Nanobody variants against ribosomal RNA large subunit methyltransferase H

Target, ribosomal RNA large subunit methyltransferase H: MRIIVLSVGRLRPPFSDDVQHYQRLLARHYRLQLIEVREDEAVAKRLPERAFVSRLDRGGRAYDSQEFARWLEERRMSGLDLCFVIGGPYGHGPGIEHVDHLLSFGPATLPHQLARVVLLEQIFRGHKILAGEPYHH

Starting nanobody, numbered sequentially: EVQLVESGGGVVQPGGSLRLSCAASGFTFSDRAMSWVRQAPGKGPEWVSRILYDGSSKYYADSVKGRFTISRDNSKNTLYLQMNSLRPEDTALYYCARWSYRKQRFDSSSQGTLVTVSS

Modelled complex:
């Protein structure tokens, strides 16, 4: 399964170090592609045609770690690439009709750079659960 | 080949109800958000409603909120639109669609189903 993370804005230290760490860990198990765009309006043009698209949104569906791991397995079994979107236009009318799923890490809005770290960590945790491998909190 | 086949349209008096169906094939329906779009005579397409891949969230145009209900049955690859309290301005060709990222527009391969609301 190819995992694509499409994000608005540049990744900077110290968040770039944490993202790079999880990117290396995940690359052993997934084809991971990180794509940055400069502005919210560029997101729609970069959305992959043959992917399941999940946008991070505080009002989206929240999962515990076991639920997220099962959801990742469902995405793997689908045969589509999995694309996460961080950022892009908010508050536009039917703009959410461009995505298949909304994902939440809780009610608080995360800064875009922190959200990237959290996303990759959660994917790695889900992988460890699916593989039956230990992972400390 | 992607195919979307709508049914359930017809002629109905104002205040009446209709239920539209859309049978999908040629793609994994259960992985996609789906929309209803309508086109009234002499007008451009108007988005009506959308439902996320698992039915967890539903969205409506202001003109139909409280009157229309979108739903899906992923085991049958079928999308539905329950239309209640129909008005003459709901008269249109209705079709189901999914978003095409490449074309930046709704993609429909069907003729749609005609809904006529008149006394």
């Amino acid at each position: 399964m190819r995992i694509i993370v499409l994000s608005v804005g540049r990744l900077r230290p110290p968040f770039s170090d944490d993202v790079q760490h999880y990117q290396r860990l995940l690359a052993r198990h997934y084809r991971l592609q990180l794509i940055e765009v400069r502005e919210d309006e560029a997101v729609a043009k970069r959305l992959p045609e043959r992917a399941f698209v999940s946008r991070l949104d505080r009002g989206g569906r929240a999962y515990d770690s076991q639920e997220f791991a099962r959801w990742l397995e469902e995405r793997r079994m689908s045969g589509l690439d999995l694309c996460f979107v961080i950022g892009g236009p908010y508050g536009h009318g039917p703009g959410i009709e461009h995505v298949d799923h909304l994902l939440s890490f809780g009610p608080a809005t995360l800064p875009h750079q922190l959200a990237r770290v959290v996303l990759l960590e959660q994917i790695f945790r889900g992988h460890k659960i699916l593989a039956g491998e230990p992972y400390h909190h | 080949e992607v195919q979307l086949v709508e049914s359930g349209g017809g002629v109905v008096q104002p205040g009446g109800s209709l239920r539209l169906s859309c049978a999908a094939s040629g793609f994994t329906f259960s992985d996609r958000a789906m929309s209803w779009v309508r086109q009234a005579p002499g007008k451009g397409p108007e988005w009506v409603s959308r439902i996320l891949y698992d039915g967890s969230s539903k969205y409506y145009a202001d003109s139909v909120k409280g009157r229309f209900t979108i739903s899906r049955d992923n085991s049958k690859n079928t999308l539905y639109l329950q239309m209640n309290s129909l008005r003459p301005e709901d008269t249109a060709l209705y079709y189901c669609a999914r978003w095409s990222y490449r074309k930046q527009r709704f993609d429909s391969s069907s003729q749609g189903t005609l809904v006529t609301v008149s006394s």

All structures and outcomes here come from computational prediction, not from measurement.

1. The first mutant has lysine in place of Phe106, a binder CDR3 residue with no consistent target contact. This form is predicted to grip the target far less tightly than the start, which remains the baseline. It finds no reliable docking position. Contacts do not explain the loss; perhaps the ring supports the CDR3 loop.

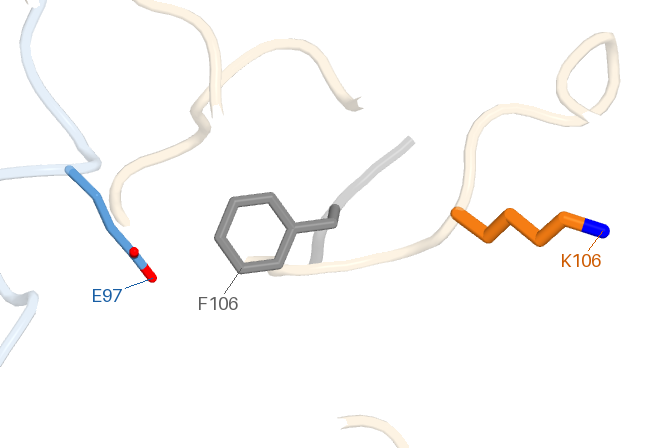
Lysine in place of Phe106, overlaid on the baseline pose with target Glu97; old side chains are gray, new ones orange and target residues blue. The close-ups each come from a single predicted structure, whose polar contacts are dashed; the text follows the consensus of the predictions, so the two can differ.

2. Arginine replaces Tyr101 and aspartate replaces Arg102 in CDR3. The tyrosine lies against target Leu47, Pro48, Val53 and His98, and both old residues hydrogen-bond through their backbones to target Glu49. Introduce the pair and you get improved predicted binding, and a new baseline. Arg101 hydrogen-bonds to the target backbone at Pro48, Glu49, Ala51 and His98 and forms a salt bridge with Asp100. That network plausibly outweighs placing Asp102 beside the like-charged Glu49, though neither replacement is tested alone.

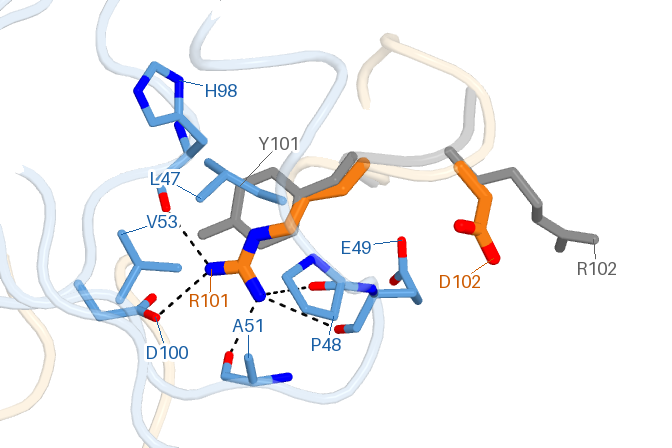
Arginine in place of Tyr101 and aspartate in place of Arg102, with target Leu47, Pro48, Glu49, Ala51, Val53, His98 and Asp100.

3. This mutant has histidine in place of Asp31 in CDR1 and tryptophan in place of Arg101. Asp31 pairs with target Arg75 and touches Leu80, while Arg101 holds the network just described. In prediction, the mutant falls far below the baseline. No dependable complex emerges, and this comparison cannot separate the two effects.

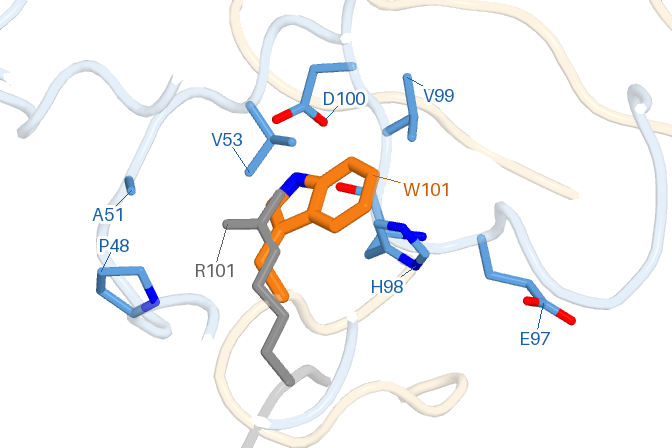
Tryptophan in place of Arg101, overlaid on the baseline pose, with target residues including Pro48, Val53, His98 and Asp100.

4. Now tryptophan alone replaces Arg101, the partner of target Asp100 and the nearby backbone. This pushes predicted binding sharply downward. The binder's placement is again uncertain, so this replacement suffices for a large loss. An indole probably cannot reproduce arginine's charge and spread of hydrogen bonds.

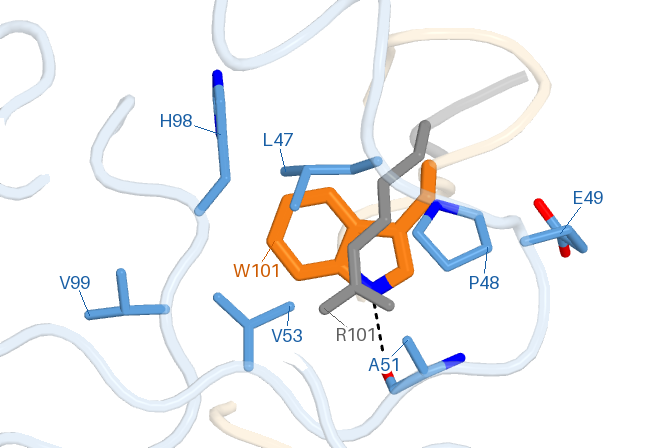
Tryptophan in place of Arg101, with target residues including Leu47, Glu49, Val53 and His98.

5. At the ends of CDR2, tryptophan replaces Arg50 and threonine replaces Tyr59. Arg50 hydrogen-bonds to the target backbone at Ile96, Glu97 and Val99, and Tyr59 rests on target His92. The computed verdict is greatly reduced binding. There is no trustworthy arrangement to inspect; crowding by tryptophan is possible, but either replacement could contribute.

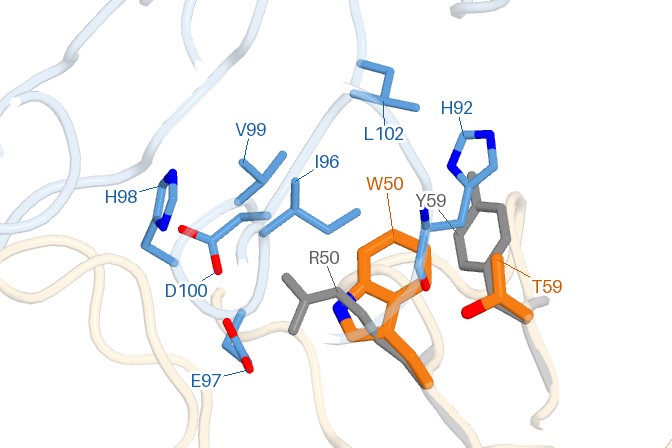
Tryptophan in place of Arg50 and threonine in place of Tyr59, overlaid on the baseline pose, with target residues including His92, Ile96, Glu97 and Val99.

6. Asparagine replaces Phe106, which in the present baseline touches target Glu97. The asparagine form is expected to hold the target far less tightly. It has no well-defined bound position. Both polar replacements here fare badly, suggesting a need for hydrophobic bulk.

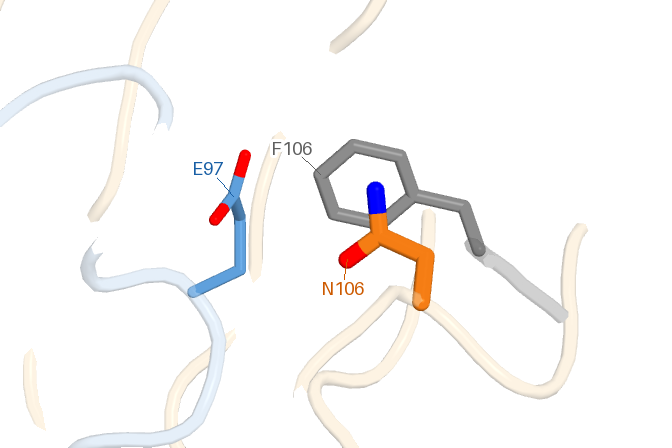
Asparagine in place of Phe106, overlaid on the baseline pose with target Glu97.

7. Tyrosine replaces Gln104, a CDR3 residue that meets a target helix at Ala44 and Lys45 and hydrogen-bonds to the Ala44 backbone. What you get is a steep decline in predicted binding. The mutant does not dock convincingly, perhaps because a rigid ring cannot bond where the slender amide does.

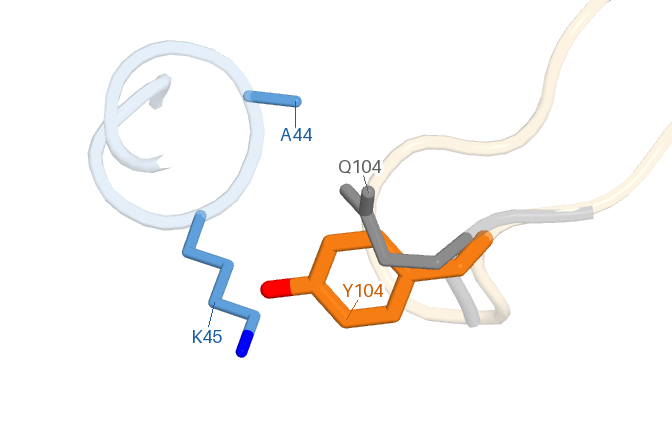
Tyrosine in place of Gln104, with target Ala44 and Lys45.

8. Consider lysine in place of Arg32, a CDR1 residue salt-bridged to target Asp100. The modelled mutant underperforms the baseline by a wide margin. Lysine keeps the bridge, but the binder shifts: its Tyr53, Arg98 and Gln104 lose interactions with target Asp100, Glu49 and Ala44, respectively. Arginine's shape seems to matter as well as its charge.

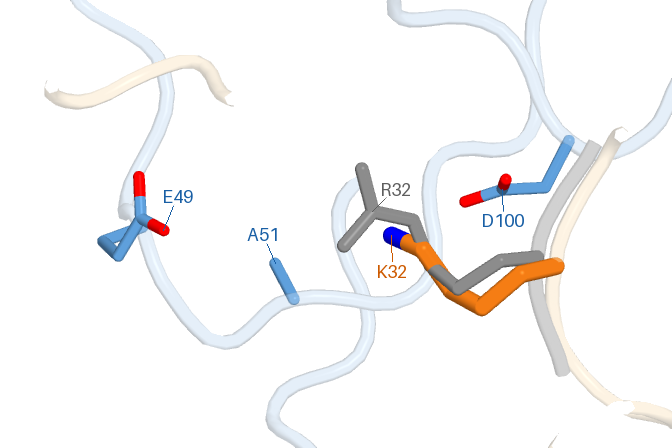
Lysine in place of Arg32, with target Glu49, Ala51 and Asp100.

9. Asparagine replaces Tyr59, which leans on His92 in a target loop. This pushes predicted binding upward, and the mutant becomes the baseline. Asn59 only grazes His92, binder Arg50 loses two hydrogen bonds to the target backbone, and binder Trp99 leaves target Glu97. These contacts do not explain the gain.

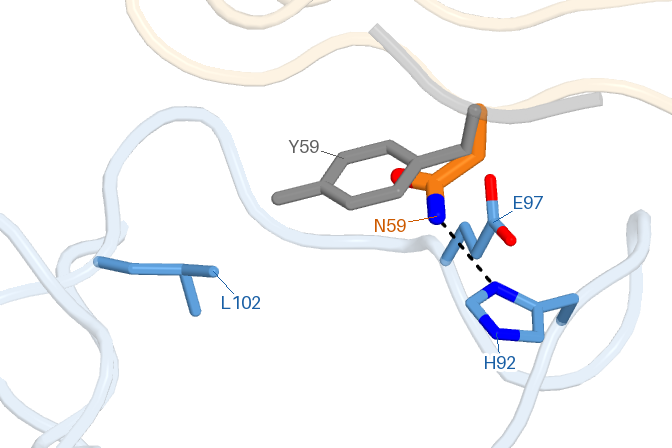
Asparagine in place of Tyr59, with target His92, Glu97 and Leu102.

10. Valine replaces Asp31, the partner of target Arg75 and Leu80, and threonine replaces Arg50, now salt-bridged to target Glu97. The verdict is improved predicted binding, and both replacements join the baseline. Both salt bridges go, but Val31 touches Leu80 and Thr50 fits against target Ile96 and Glu97. Binder Leu52 also gains contact with Ile96, and binder Tyr53 with Arg75. Closer packing may explain the gain, which belongs to the pair.

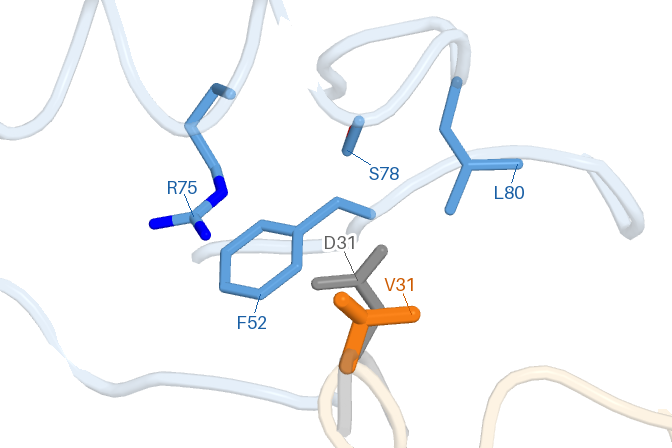
Valine in place of Asp31, with target Phe52, Arg75, Ser78 and Leu80.

11. Leucine replaces Tyr53 in CDR2. The tyrosine nestles among target Phe52, Arg75, Asp100 and His101 and hydrogen-bonds to Trp71 and Arg75. The leucine form is predicted to grip far less tightly. Leu53 makes no lasting contact, and the binder moves, losing links to target Leu80, Glu49 and Arg61. The ring and its hydroxyl probably anchor this region.

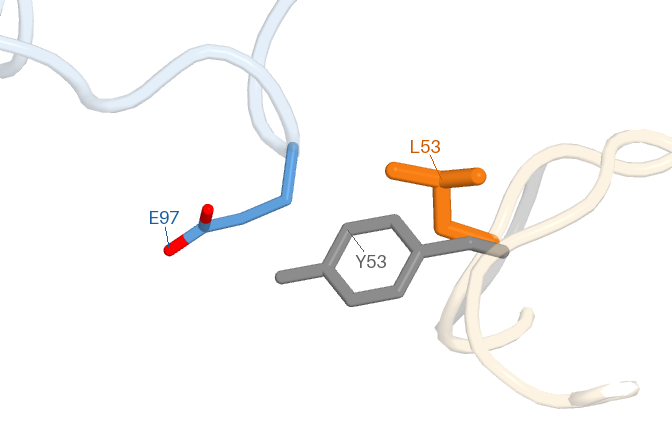
Leucine in place of Tyr53, with the baseline binder overlaid on the new pose and target Glu97 drawn.

12. Tryptophan replaces Leu52 and serine replaces Asp102. Leu52, in CDR2, sits against target Ile96, Asp100, His101 and Leu102, while Asp102 contacts target Glu49. Introduce both and you get a large decline in computed binding. No clear binding mode remains. Tryptophan may overfill the leucine's space, but its effect is not isolated.

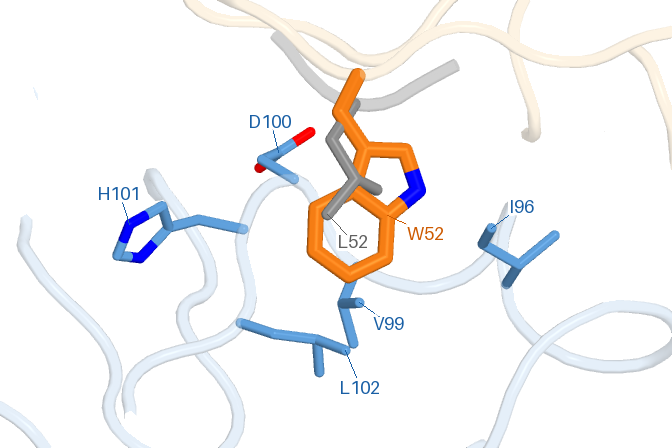
Tryptophan in place of Leu52, with target Ile96, Val99, Asp100, His101 and Leu102.

13. Histidine alone replaces Leu52 against that same target patch. This mutant underperforms the baseline in prediction. His52 keeps the same neighbours and adds a hydrogen bond to the target's Ile96 backbone, but binder Thr50 loses Ile96 and binder Trp99 loses Glu97. The polar ring apparently costs more in packing than its bond repays.

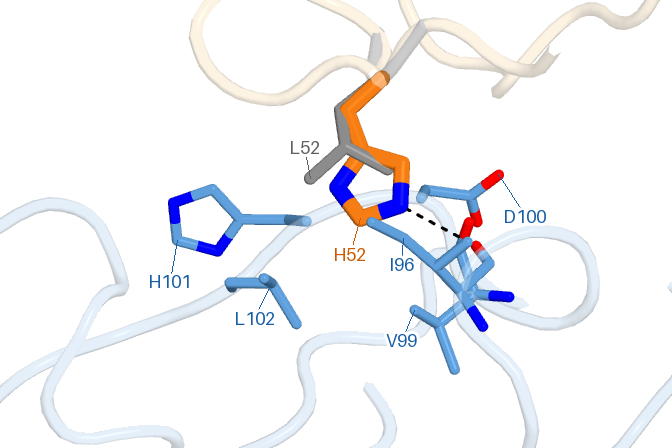
Histidine in place of Leu52, with target Ile96, Val99, Asp100, His101 and Leu102.

14. Aspartate replaces Asn59, which now hydrogen-bonds to target His92 and touches Ile96. Predicted binding barely moves, so asparagine stays. Asp59 keeps those contacts and adds a hydrogen bond to the target's Gly93 backbone. The similar shapes may explain the tie.

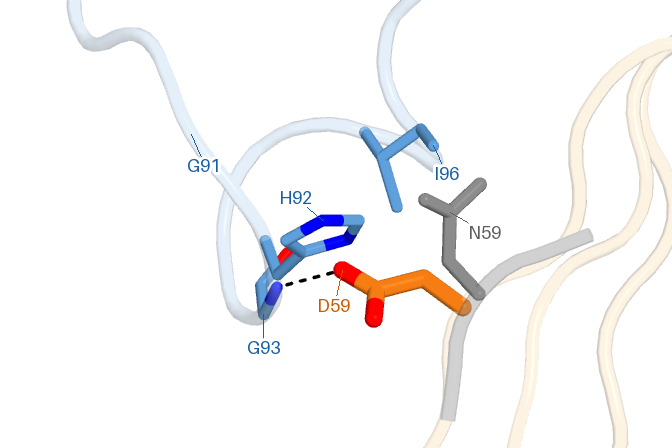
Aspartate in place of Asn59, with target Gly91, His92, Gly93 and Ile96.

15. Methionine replaces Tyr53, which bonds to target Trp71 and Arg75, and tryptophan replaces Gln104, which bonds to target Ala44. The predicted verdict is much reduced binding. No credible complex forms. Either replacement could be responsible, since both positions are sensitive to other single changes.

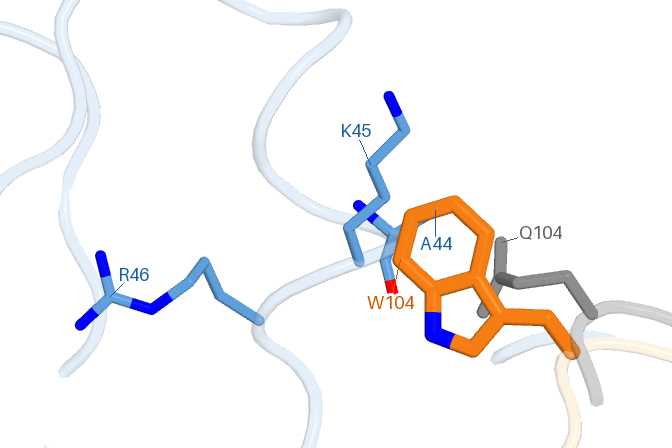
Tryptophan in place of Gln104, overlaid on the baseline pose with target Ala44, Lys45 and Arg46.

16. Threonine replaces Asn59, beside target His92 and Ile96, and lysine replaces Asp102, beside target Glu49. This form is expected to grip about as tightly, and the baseline stands. Thr59 keeps only Ile96, Lys102 keeps the backbone hydrogen bond to Glu49, and binder Arg32 loses its Glu49 salt bridge. Relief of charge repulsion may offset the lost contacts.

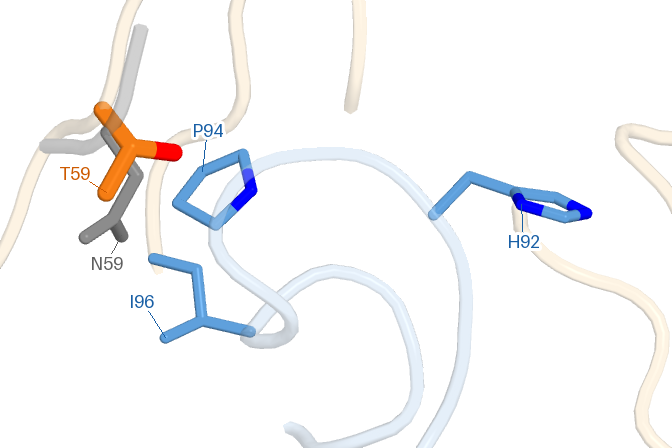
Threonine in place of Asn59, with target His92, Pro94 and Ile96.

17. Tryptophan replaces Thr50, which lies against Ile96 and Glu97 in a target helix. The result is a large decline in predicted binding. Trp50 touches target His92 and Ile96, while binder Leu52 and Asn59 lose Ile96. The rigid ring likely displaces its neighbours, and a new salt bridge from binder Arg98 to target Glu49 does not compensate.

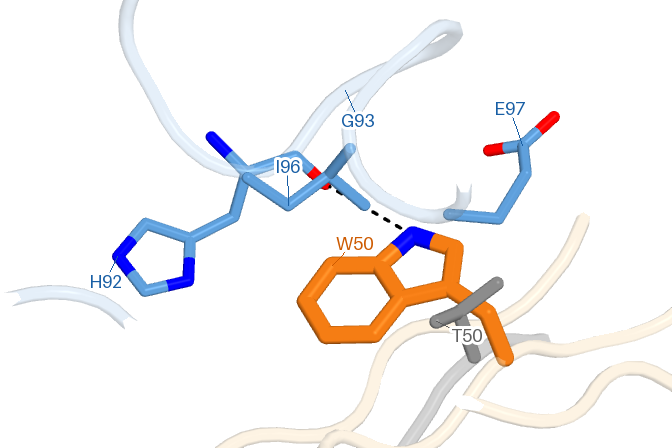
Tryptophan in place of Thr50, with target His92, Gly93, Ile96 and Glu97.

The best design is mutant 10, carrying Val31, Thr50, Asn59, Arg101 and Asp102. Its interface is modelled with confidence, and it is predicted to bind far better than the start.

Final sequence: EVQLVESGGGVVQPGGSLRLSCAASGFTFSVRAMSWVRQAPGKGPEWVSTILYDGSSKNYADSVKGRFTISRDNSKNTLYLQMNSLRPEDTALYYCARWSRDKQRFDSSSQGTLVTVSS

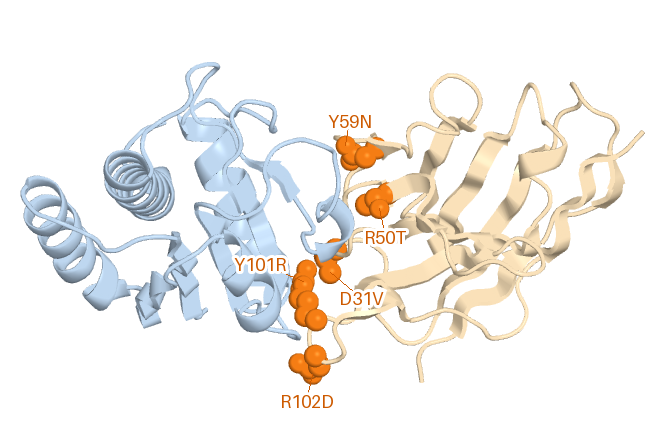
The final complex, with the target pale blue, the binder pale orange and side chains differing from the start as orange spheres.

The predictions favor a binder that surrounds target Asp100. Arginines at binder positions 32 and 101 supply salt bridges, the latter also bonding to the target backbone, and Tyr53 adds aromatic packing and hydrogen bonds to target Trp71 and Arg75. They also favor compact Thr50 and aliphatic Leu52 against target Ile96, Val31 against target Leu80, and retention of binder Gln104 and Phe106, although Val31 and Thr50 are supported only as a pair. Binder position 59 accepts small polar residues, and position 102 appears to tolerate either charge.

The changes to avoid, on these predictions, are bulky aromatics at binder positions 50, 101 and 104, rings at 52, polar residues at 106, lysine at 32 and loss of the tyrosine at 53.